# What Does This VapC-Family Toxin Want from a Binder?

The target is a type II toxin-antitoxin system VapC family toxin from unclassified *Rhizobium*.

Target sequence: MDNRVVDTNVLVRYLARDDSEQWEVAARIFSQGEVRLLSTVLLETEWVLRKVLKLDKANCLDMLRRLPLLSTVVIEEPERFRRALKLCERGLDFADAFHLASVRSGGTFITFDRALARAAQKIENSVSVELAH

Starting binder, a minibinder: GLDELIAEYEAFRDDFYANKDRATVKELAGYRDKLDAIQHKAIDIEAAQKKNGAPKAEKARGRQLINNIDDLGWEVYNEWAKKKRAQ

Predicted complex (target, then binder):
Amino acid sequence: MDNRVVDTNVLVRYLARDDSEQWEVAARIFSQGEVRLLSTVLLETEWVLRKVLKLDKANCLDMLRRLPLLSTVVIEEPERFRRALKLCERGLDFADAFHLASVRSGGTFITFDRALARAAQKIENSVSVELAH
Amino acid sequence: GLDELIAEYEAFRDDFYANKDRATVKELAGYRDKLDAIQHKAIDIEAAQKKNGAPKAEKARGRQLINNIDDLGWEVYNEWAKKKRAQ
């Protein structure tokens, strides 16, 4: 079964284990065959873990970093996700990191966010980050 | 302990690189599961280090192991994905 996609809530229950009954359902889904993780689901999952469940950044990153190790997980954009995790570890908000990670080498990311531009310029060398005027 | 887990990780790494070219998709999925189990142990050690106030140097060694496992995990994933596409 190669084309199963889970929504954000299924992934959150699986990662956070904050509801034992729903965790058992999610675990069964992940055990039954391949599960495809969409970039939009990964993005929303991090937001839910951080903002709704109030988990700290380090715990959220550890949970997300384990996903490639799960033998039934297929990641929609694995290089983008890998790069986003690295940028987030270096201080970027995960959503910003995920957006920046989609920009091809030599491309430009444009933002109104001064703090983001300053942070990204210190840690990202393959992509120009410009403050919008 | 941490020394024993580092040895387990290194044995896994050597085994993976020795066999990755011959490994089937199913065998690569097995490598994914095995490395995940090693990382669970590493995370448990890190939690114990924080609870028990382990020396800063020992906590740094534990976190480095977790980082190494993450990096190798992407190598295992990529090899699995490569073989999957070739089917």

Everything that follows, structures and binding outcomes alike, is computed by a model and not measured at the bench.

## 1. Arginine in place of Lys84

Lys84 sits on the binder's helix 3, and the starting design is our first baseline. Should we expect arginine in place of Lys84 to boost binding? No, the prediction is no real change, so lysine stays. Lysine forms a salt bridge with the target's Glu34, and arginine forms one too. Both side chains are positively charged, which probably explains why the swap matters so little.

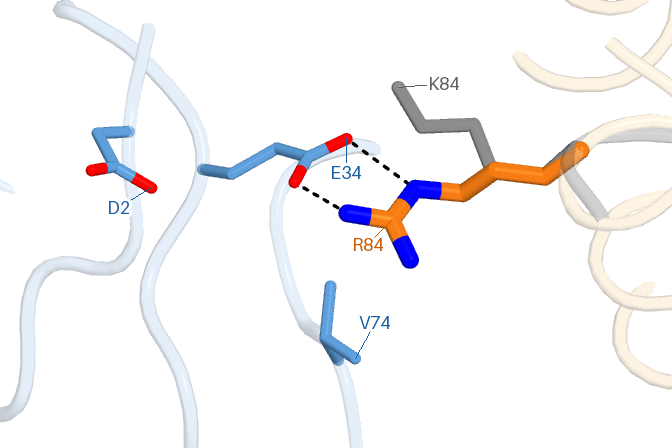
Arginine in place of Lys84, with the old side chain in gray, the new one in orange and the target's Asp2, Glu34 and Val74 in blue. The close-ups each come from a single predicted structure, whose polar contacts are dashed; the text follows the consensus of the predictions, so the two can differ.

## 2. Isoleucine in place of Trp74

Say we engineer isoleucine into the binder in place of Trp74, on helix 3. Gain, loss, or no real change in binding? A large predicted loss, so tryptophan stays. Tryptophan lies against the target's Pro68, Ile75, Pro78, Phe81 and Arg82; isoleucine keeps only Pro68 and Arg82. The binder's Asn78 picks up a hydrogen bond to Glu79, but that doesn't rescue the variant. Isoleucine is greasy too, so the likely trouble is size: it is too small to cover the same surface.

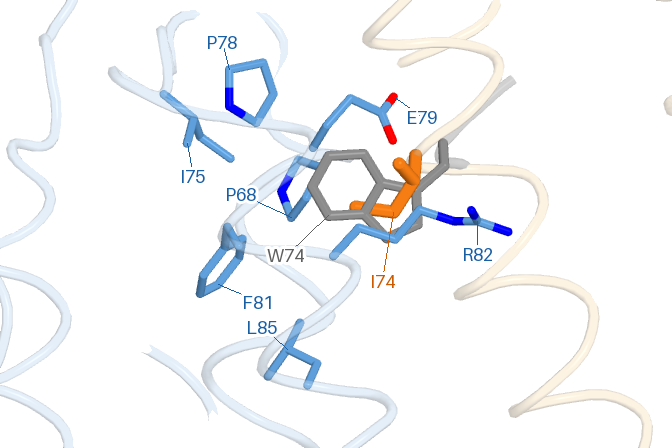
Isoleucine in place of Trp74, shown with the target's Pro68, Ile75, Pro78, Glu79, Phe81, Arg82 and Leu85.

## 3. Histidine in place of Tyr77

Give me a call on histidine in place of Tyr77, one turn along helix 3 from Trp74: keep, cut, or indifferent? Cut; binding is predicted to worsen greatly, and tyrosine stays. Tyrosine touches the target's Pro68, Ile75 and Pro78, and its side chain hydrogen-bonds to the backbone of Ile75. Histidine holds on to Pro68 alone, and the neighboring Trp74 loses its contact with Ile75. Histidine is aromatic but smaller and more polar, which probably suits this largely nonpolar patch less well.

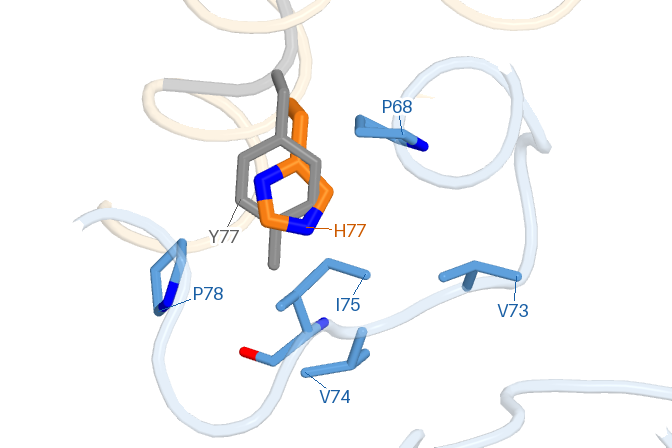
Histidine in place of Tyr77, shown with the target's Pro68, Val73, Val74, Ile75 and Pro78.

## 4. Glutamine in place of Leu35

Now to helix 2 of the binder. Should we expect glutamine in place of Leu35 to boost binding? No, expect a plain decline, so leucine stays. Leucine rests against the target's Leu69, one greasy side chain on another. Glutamine has only slight contact with it. A polar side chain is probably a poor partner for leucine here.

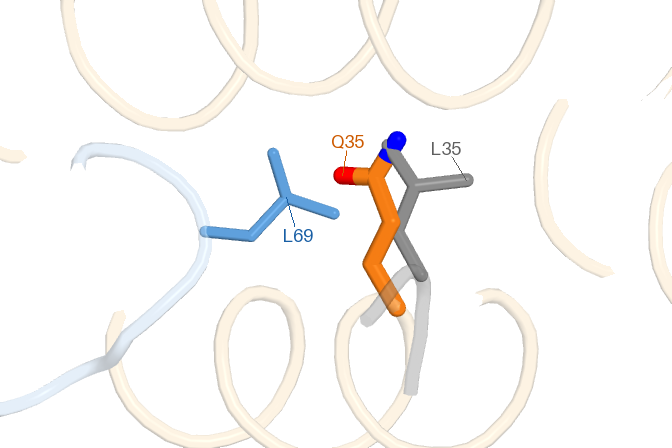
Glutamine in place of Leu35, shown with the target's Leu69.

## 5. Methionine in place of Glu46

Glu46, on helix 2, sits near the target's Asp62, negative beside negative. Say we engineer methionine in its place. Gain, loss, or no real change? No real change is predicted, and glutamate stays. The like-charge pairing goes, but methionine finds no steady contact of its own. Meanwhile the binder's Arg63 loses its salt bridge with Asp62, and Asp70 comes close to the target's Glu89, another like-charge pair. The relief at one spot may be offset by these changes elsewhere.

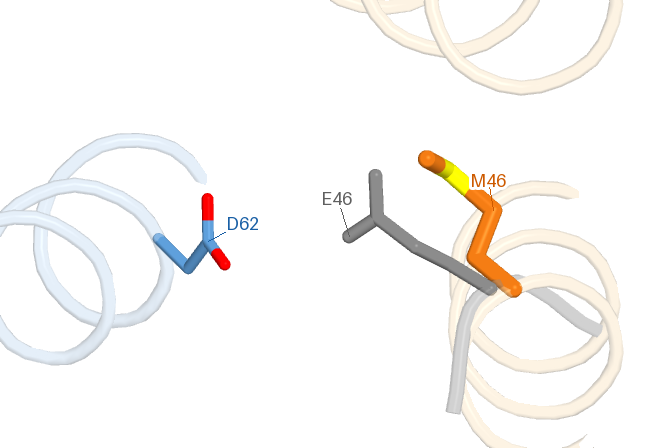
Methionine in place of Glu46, shown with the target's Asp62.

## 6. Valine in place of Leu35

We return to a position we have met. Give me a call on valine in place of Leu35: keep, cut, or indifferent? Indifferent; predicted binding is flat, and the baseline keeps leucine. Valine is smaller, yet it still rests against the target's Leu69. Set this beside glutamine, which fared worse, and the position seems to ask for a nonpolar side chain more than for one exact shape.

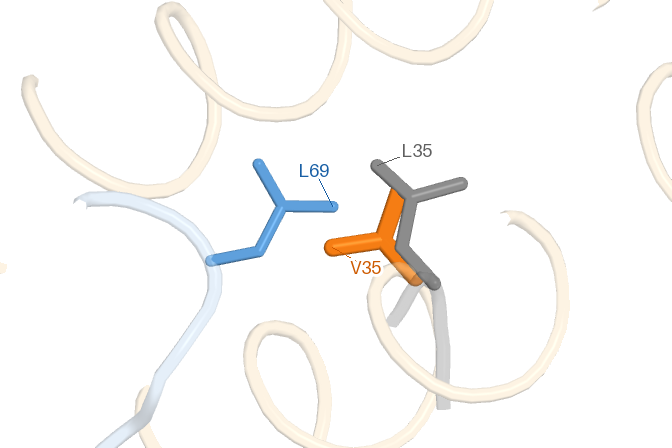
Valine in place of Leu35, shown with the target's Leu69.

## 7. Glutamine in place of Trp74

Should we expect glutamine in place of Trp74 to boost binding? No, a plain decline is predicted, and tryptophan stays. Of tryptophan's five target contacts, Pro68, Ile75, Pro78, Phe81 and Arg82, glutamine keeps only Arg82. As with isoleucine, the binder's Asn78 gains a hydrogen bond to Glu79 without making up the difference. Both replacements are smaller than tryptophan, so lost coverage remains the likeliest reason.

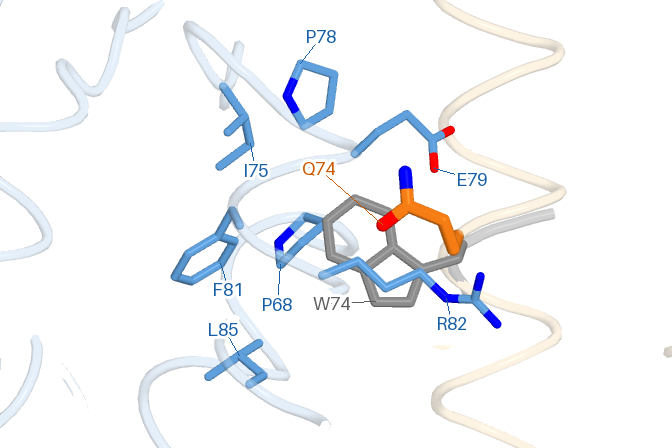
Glutamine in place of Trp74, shown with the target's Pro68, Ile75, Pro78, Glu79, Phe81, Arg82 and Leu85.

## 8. Aspartate in place of Asn78

Say we engineer aspartate into helix 3 in place of Asn78. Gain, loss, or no real change in binding? No real change is predicted, and asparagine stays. Asparagine makes only glancing contact with the target's Glu79 and Arg82. Aspartate forms a salt bridge with Arg82, and the binder's Asp33 gains a hydrogen bond to the backbone of Ser71. On paper that looks like progress, and the contacts don't explain why the prediction stays flat.

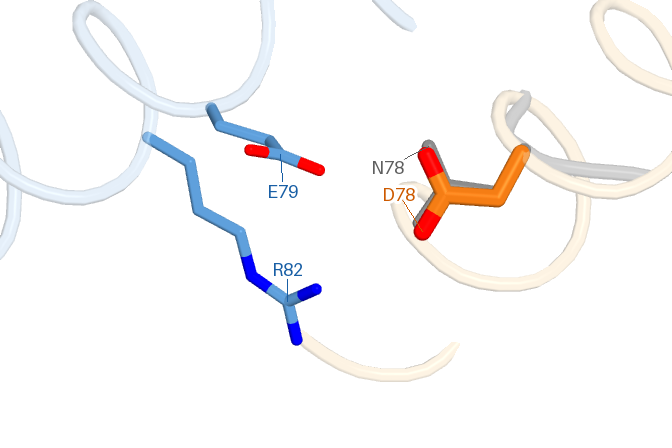
Aspartate in place of Asn78, shown with the target's Glu79 and Arg82.

## 9. Glycine in place of Arg32

Give me a call on glycine in place of Arg32, on helix 2: keep, cut, or indifferent? Cut; binding is predicted to be far worse, and arginine stays. Arginine's side chain hydrogen-bonds to the target's backbone at Pro68, Leu70, Ser71 and Val73, and lies against Ser71. Glycine, with no side chain to offer, only grazes Leu69. The binder's Ile43 also loses its contact with Arg66, and Asp70 ends up near Glu89, a like charge. The empty space at position 32 is probably the main cost.

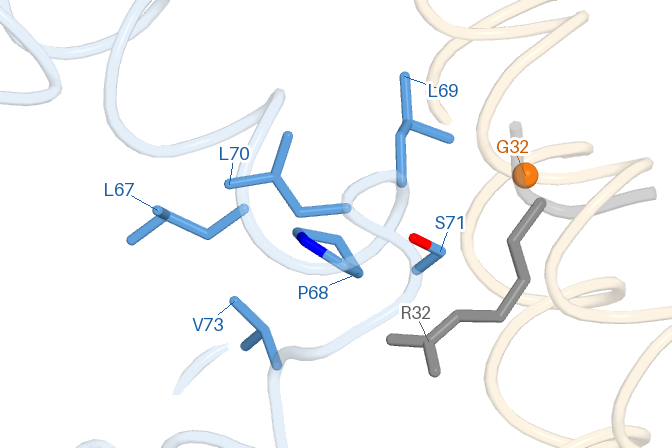
Glycine in place of Arg32, shown with the target's Leu67, Pro68, Leu69, Leu70, Ser71 and Val73.

## 10. Asparagine in place of Asp36

Should we expect asparagine in place of Asp36 to boost binding? No, expect no change; aspartate stays. On helix 2, aspartate forms a salt bridge with the target's Arg66 and touches Leu69. Asparagine, similar in size but uncharged, gives up the salt bridge and keeps Leu69. That salt bridge probably contributes little to the predicted binding.

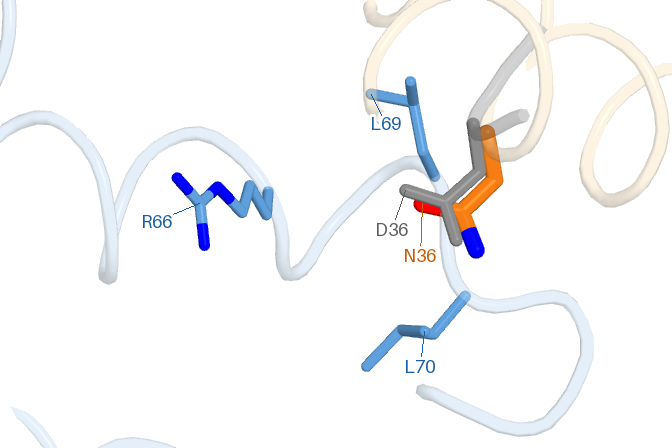
Asparagine in place of Asp36, shown with the target's Arg66, Leu69 and Leu70.

## 11. Methionine in place of Ile43

Say we engineer methionine into helix 2 in place of Ile43. Gain, loss, or no real change in binding? A plain gain is predicted, so methionine is carried forward into a new baseline. Isoleucine touches the target's Arg66, and so does methionine. What's new is next door: the binder's Gln39 now reaches Arg66 as well. Methionine's longer, more flexible side chain may suit this spot better, though the contacts only hint at why.

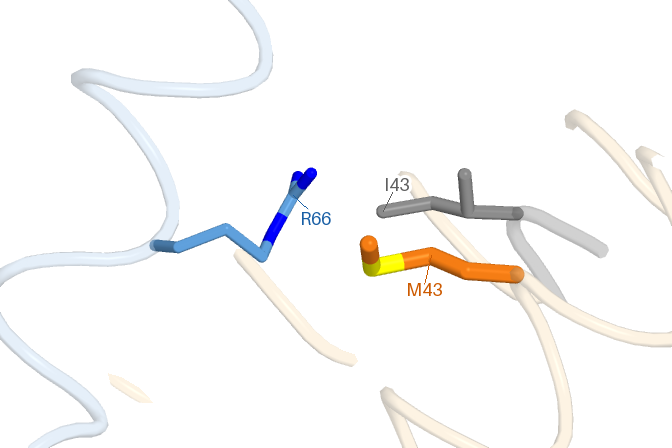
Methionine in place of Ile43, shown with the target's Arg66.

## 12. Tyrosine in place of Arg32

With Met43 in place, give me a call on tyrosine in place of Arg32: keep, cut, or indifferent? Cut; binding is predicted to fall sharply, and arginine stays. Arginine makes its four hydrogen bonds to the target's backbone and rests on Ser71. For tyrosine, the model can't settle on a reliable placement, so there are no new contacts to read, and the cause of the loss stays open.

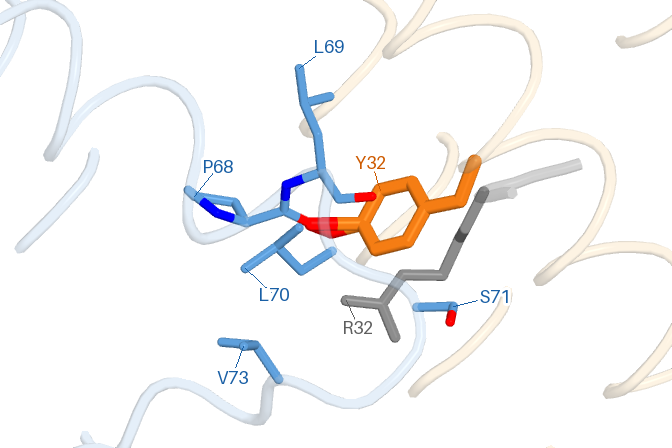
Tyrosine in place of Arg32, shown with the target's Pro68, Leu69, Leu70, Ser71 and Val73.

## 13. Arginine in place of Gln39

Should we expect arginine in place of Gln39, on helix 2, to boost binding? Yes, a plain boost is predicted, and arginine joins Met43 in the baseline. Glutamine touches the target's Arg66 and Leu69. Arginine keeps both and adds a side-chain hydrogen bond to the backbone of Asp62, despite sitting near the like-charged Arg65. Around it, the binder's Arg32 now meets Leu69, and Asp36 pairs with Arg66. The longer, charged side chain probably helps by reaching further.

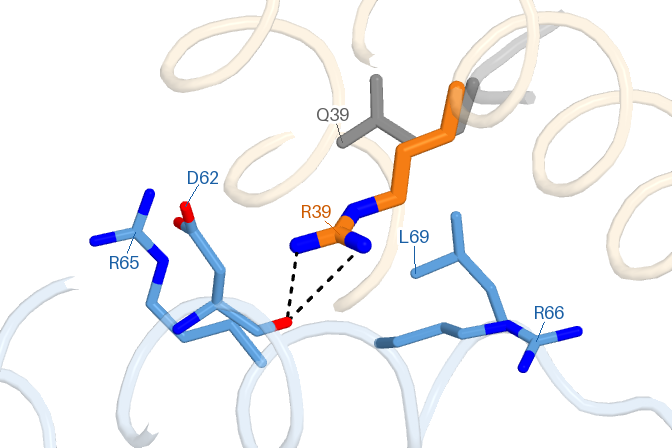
Arginine in place of Gln39, shown with the target's Asp62, Arg65, Arg66 and Leu69.

## 14. Glutamate in place of Arg39

What if the charge at that position is reversed? Say we engineer glutamate in place of Arg39. Gain, loss, or no real change? A plain loss is predicted, and arginine stays. Glutamate keeps Leu69 but loses Arg66 and the hydrogen bond at Asp62. The binder's His40 and Met43 take up contacts with Arg66, while Arg32 and Leu35 let go of Leu69. Removing the like charge near Arg65 evidently isn't enough; a shorter, negative side chain probably can't replace what arginine does.

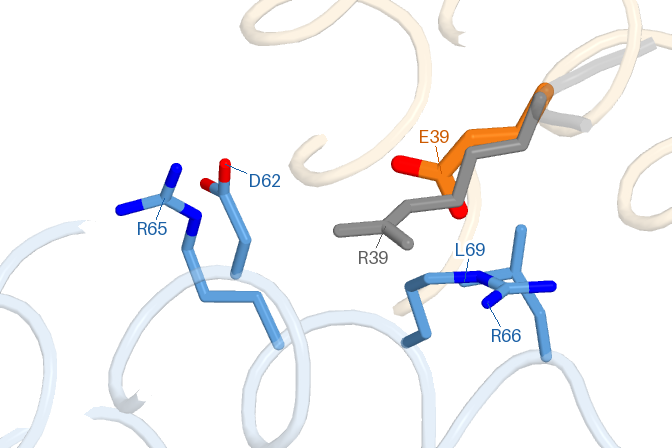
Glutamate in place of Arg39, shown with the target's Asp62, Arg65, Arg66 and Leu69.

## 15. Leucine in place of Arg32

Give me a call on leucine in place of Arg32: keep, cut, or indifferent? Indifferent; predicted binding is flat, and arginine stays. Surprised? Leucine loses all four backbone hydrogen bonds, yet still touches the target's Leu69 and Ser71. The binder's Trp80 gains Val73, while Glu75 loses a salt bridge with Arg82. Leucine's nonpolar contact may make up for the lost hydrogen bonds, something glycine could not do.

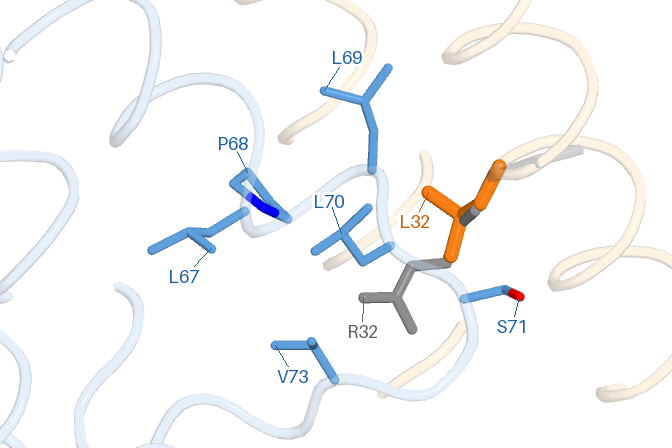
Leucine in place of Arg32, shown with the target's Leu67, Pro68, Leu69, Leu70, Ser71 and Val73.

## 16. Glutamate in place of Asp36

Should we expect glutamate in place of Asp36 to boost binding? No, expect no change; aspartate stays. Glutamate keeps the salt bridge with the target's Arg66 and the contact with Leu69, and its extra length adds Leu70. The binder's Arg32 loses Leu69, however. The small gain and small loss may simply cancel.

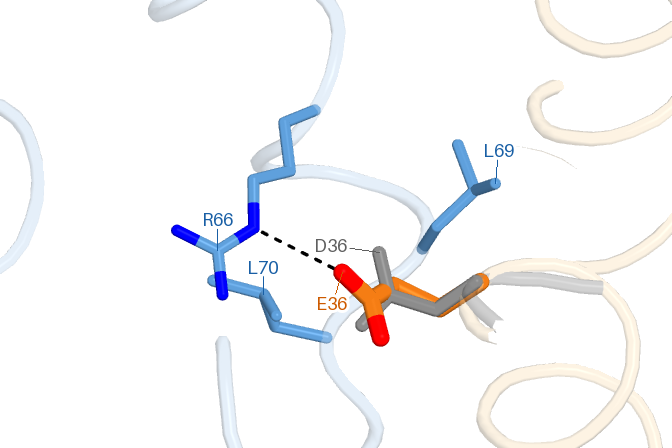
Glutamate in place of Asp36, shown with the target's Arg66, Leu69 and Leu70.

## 17. Glutamine in place of Asp36

Say we engineer glutamine in place of Asp36. Gain, loss, or no real change? No real change is predicted, and aspartate stays. Glutamine drops the salt bridge with the target's Arg66, keeps Leu69 and adds Leu70, while the binder's Arg32 again loses Leu69. Charged or neutral, shorter or longer, every side chain tried here comes out level, so the position seems tolerant.

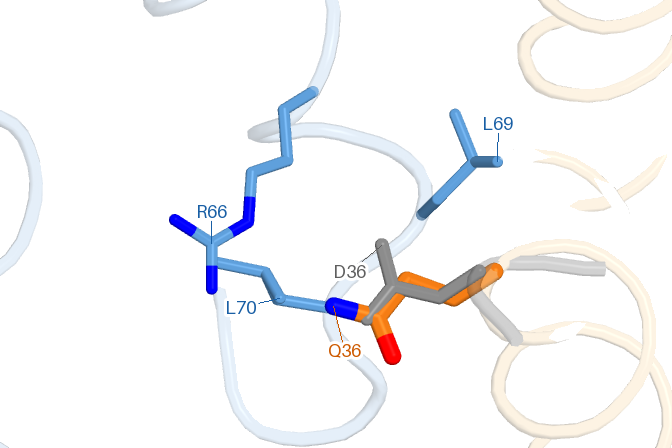
Glutamine in place of Asp36, shown with the target's Arg66, Leu69 and Leu70.

## What this target wants from a binder

The best design overall is the starting binder with methionine in place of Ile43 and arginine in place of Gln39, and its predicted binding is far better than the start's.

Final binder: GLDELIAEYEAFRDDFYANKDRATVKELAGYRDKLDAIRHKAMDIEAAQKKNGAPKAEKARGRQLINNIDDLGWEVYNEWAKKKRAQ

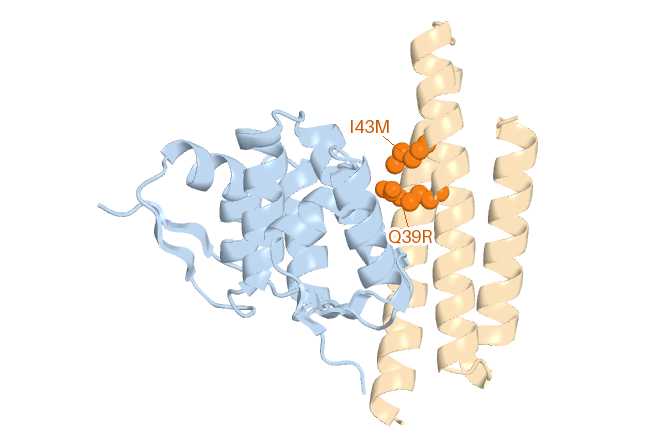
The whole final complex, with the target in pale blue, the binder in pale orange and the side chains that differ from the start as orange spheres.

So what do the predictions favor? On helix 3, large aromatic side chains: Trp74 and Tyr77 cover the target's nonpolar patch around Pro68, Ile75 and Pro78, and every smaller replacement tried there costs binding. On helix 2, position 35 wants a nonpolar side chain against Leu69; leucine and valine serve equally, and glutamine does not. Position 39 favors a long, positive side chain that reaches the backbone of Asp62, and a negative one is best avoided. Position 43 favors methionine over isoleucine, for reasons only partly visible.

Position 32 needs a substantial side chain. Arginine and, in the later baseline, leucine both serve, while glycine and tyrosine are to be avoided. Elsewhere there is freedom: positions 36, 46, 78 and 84 accept the replacements tried with little predicted effect. That carries a lesson of its own, since a new salt bridge, as at position 78, needn't improve the prediction, and losing one, as at position 36, needn't harm it.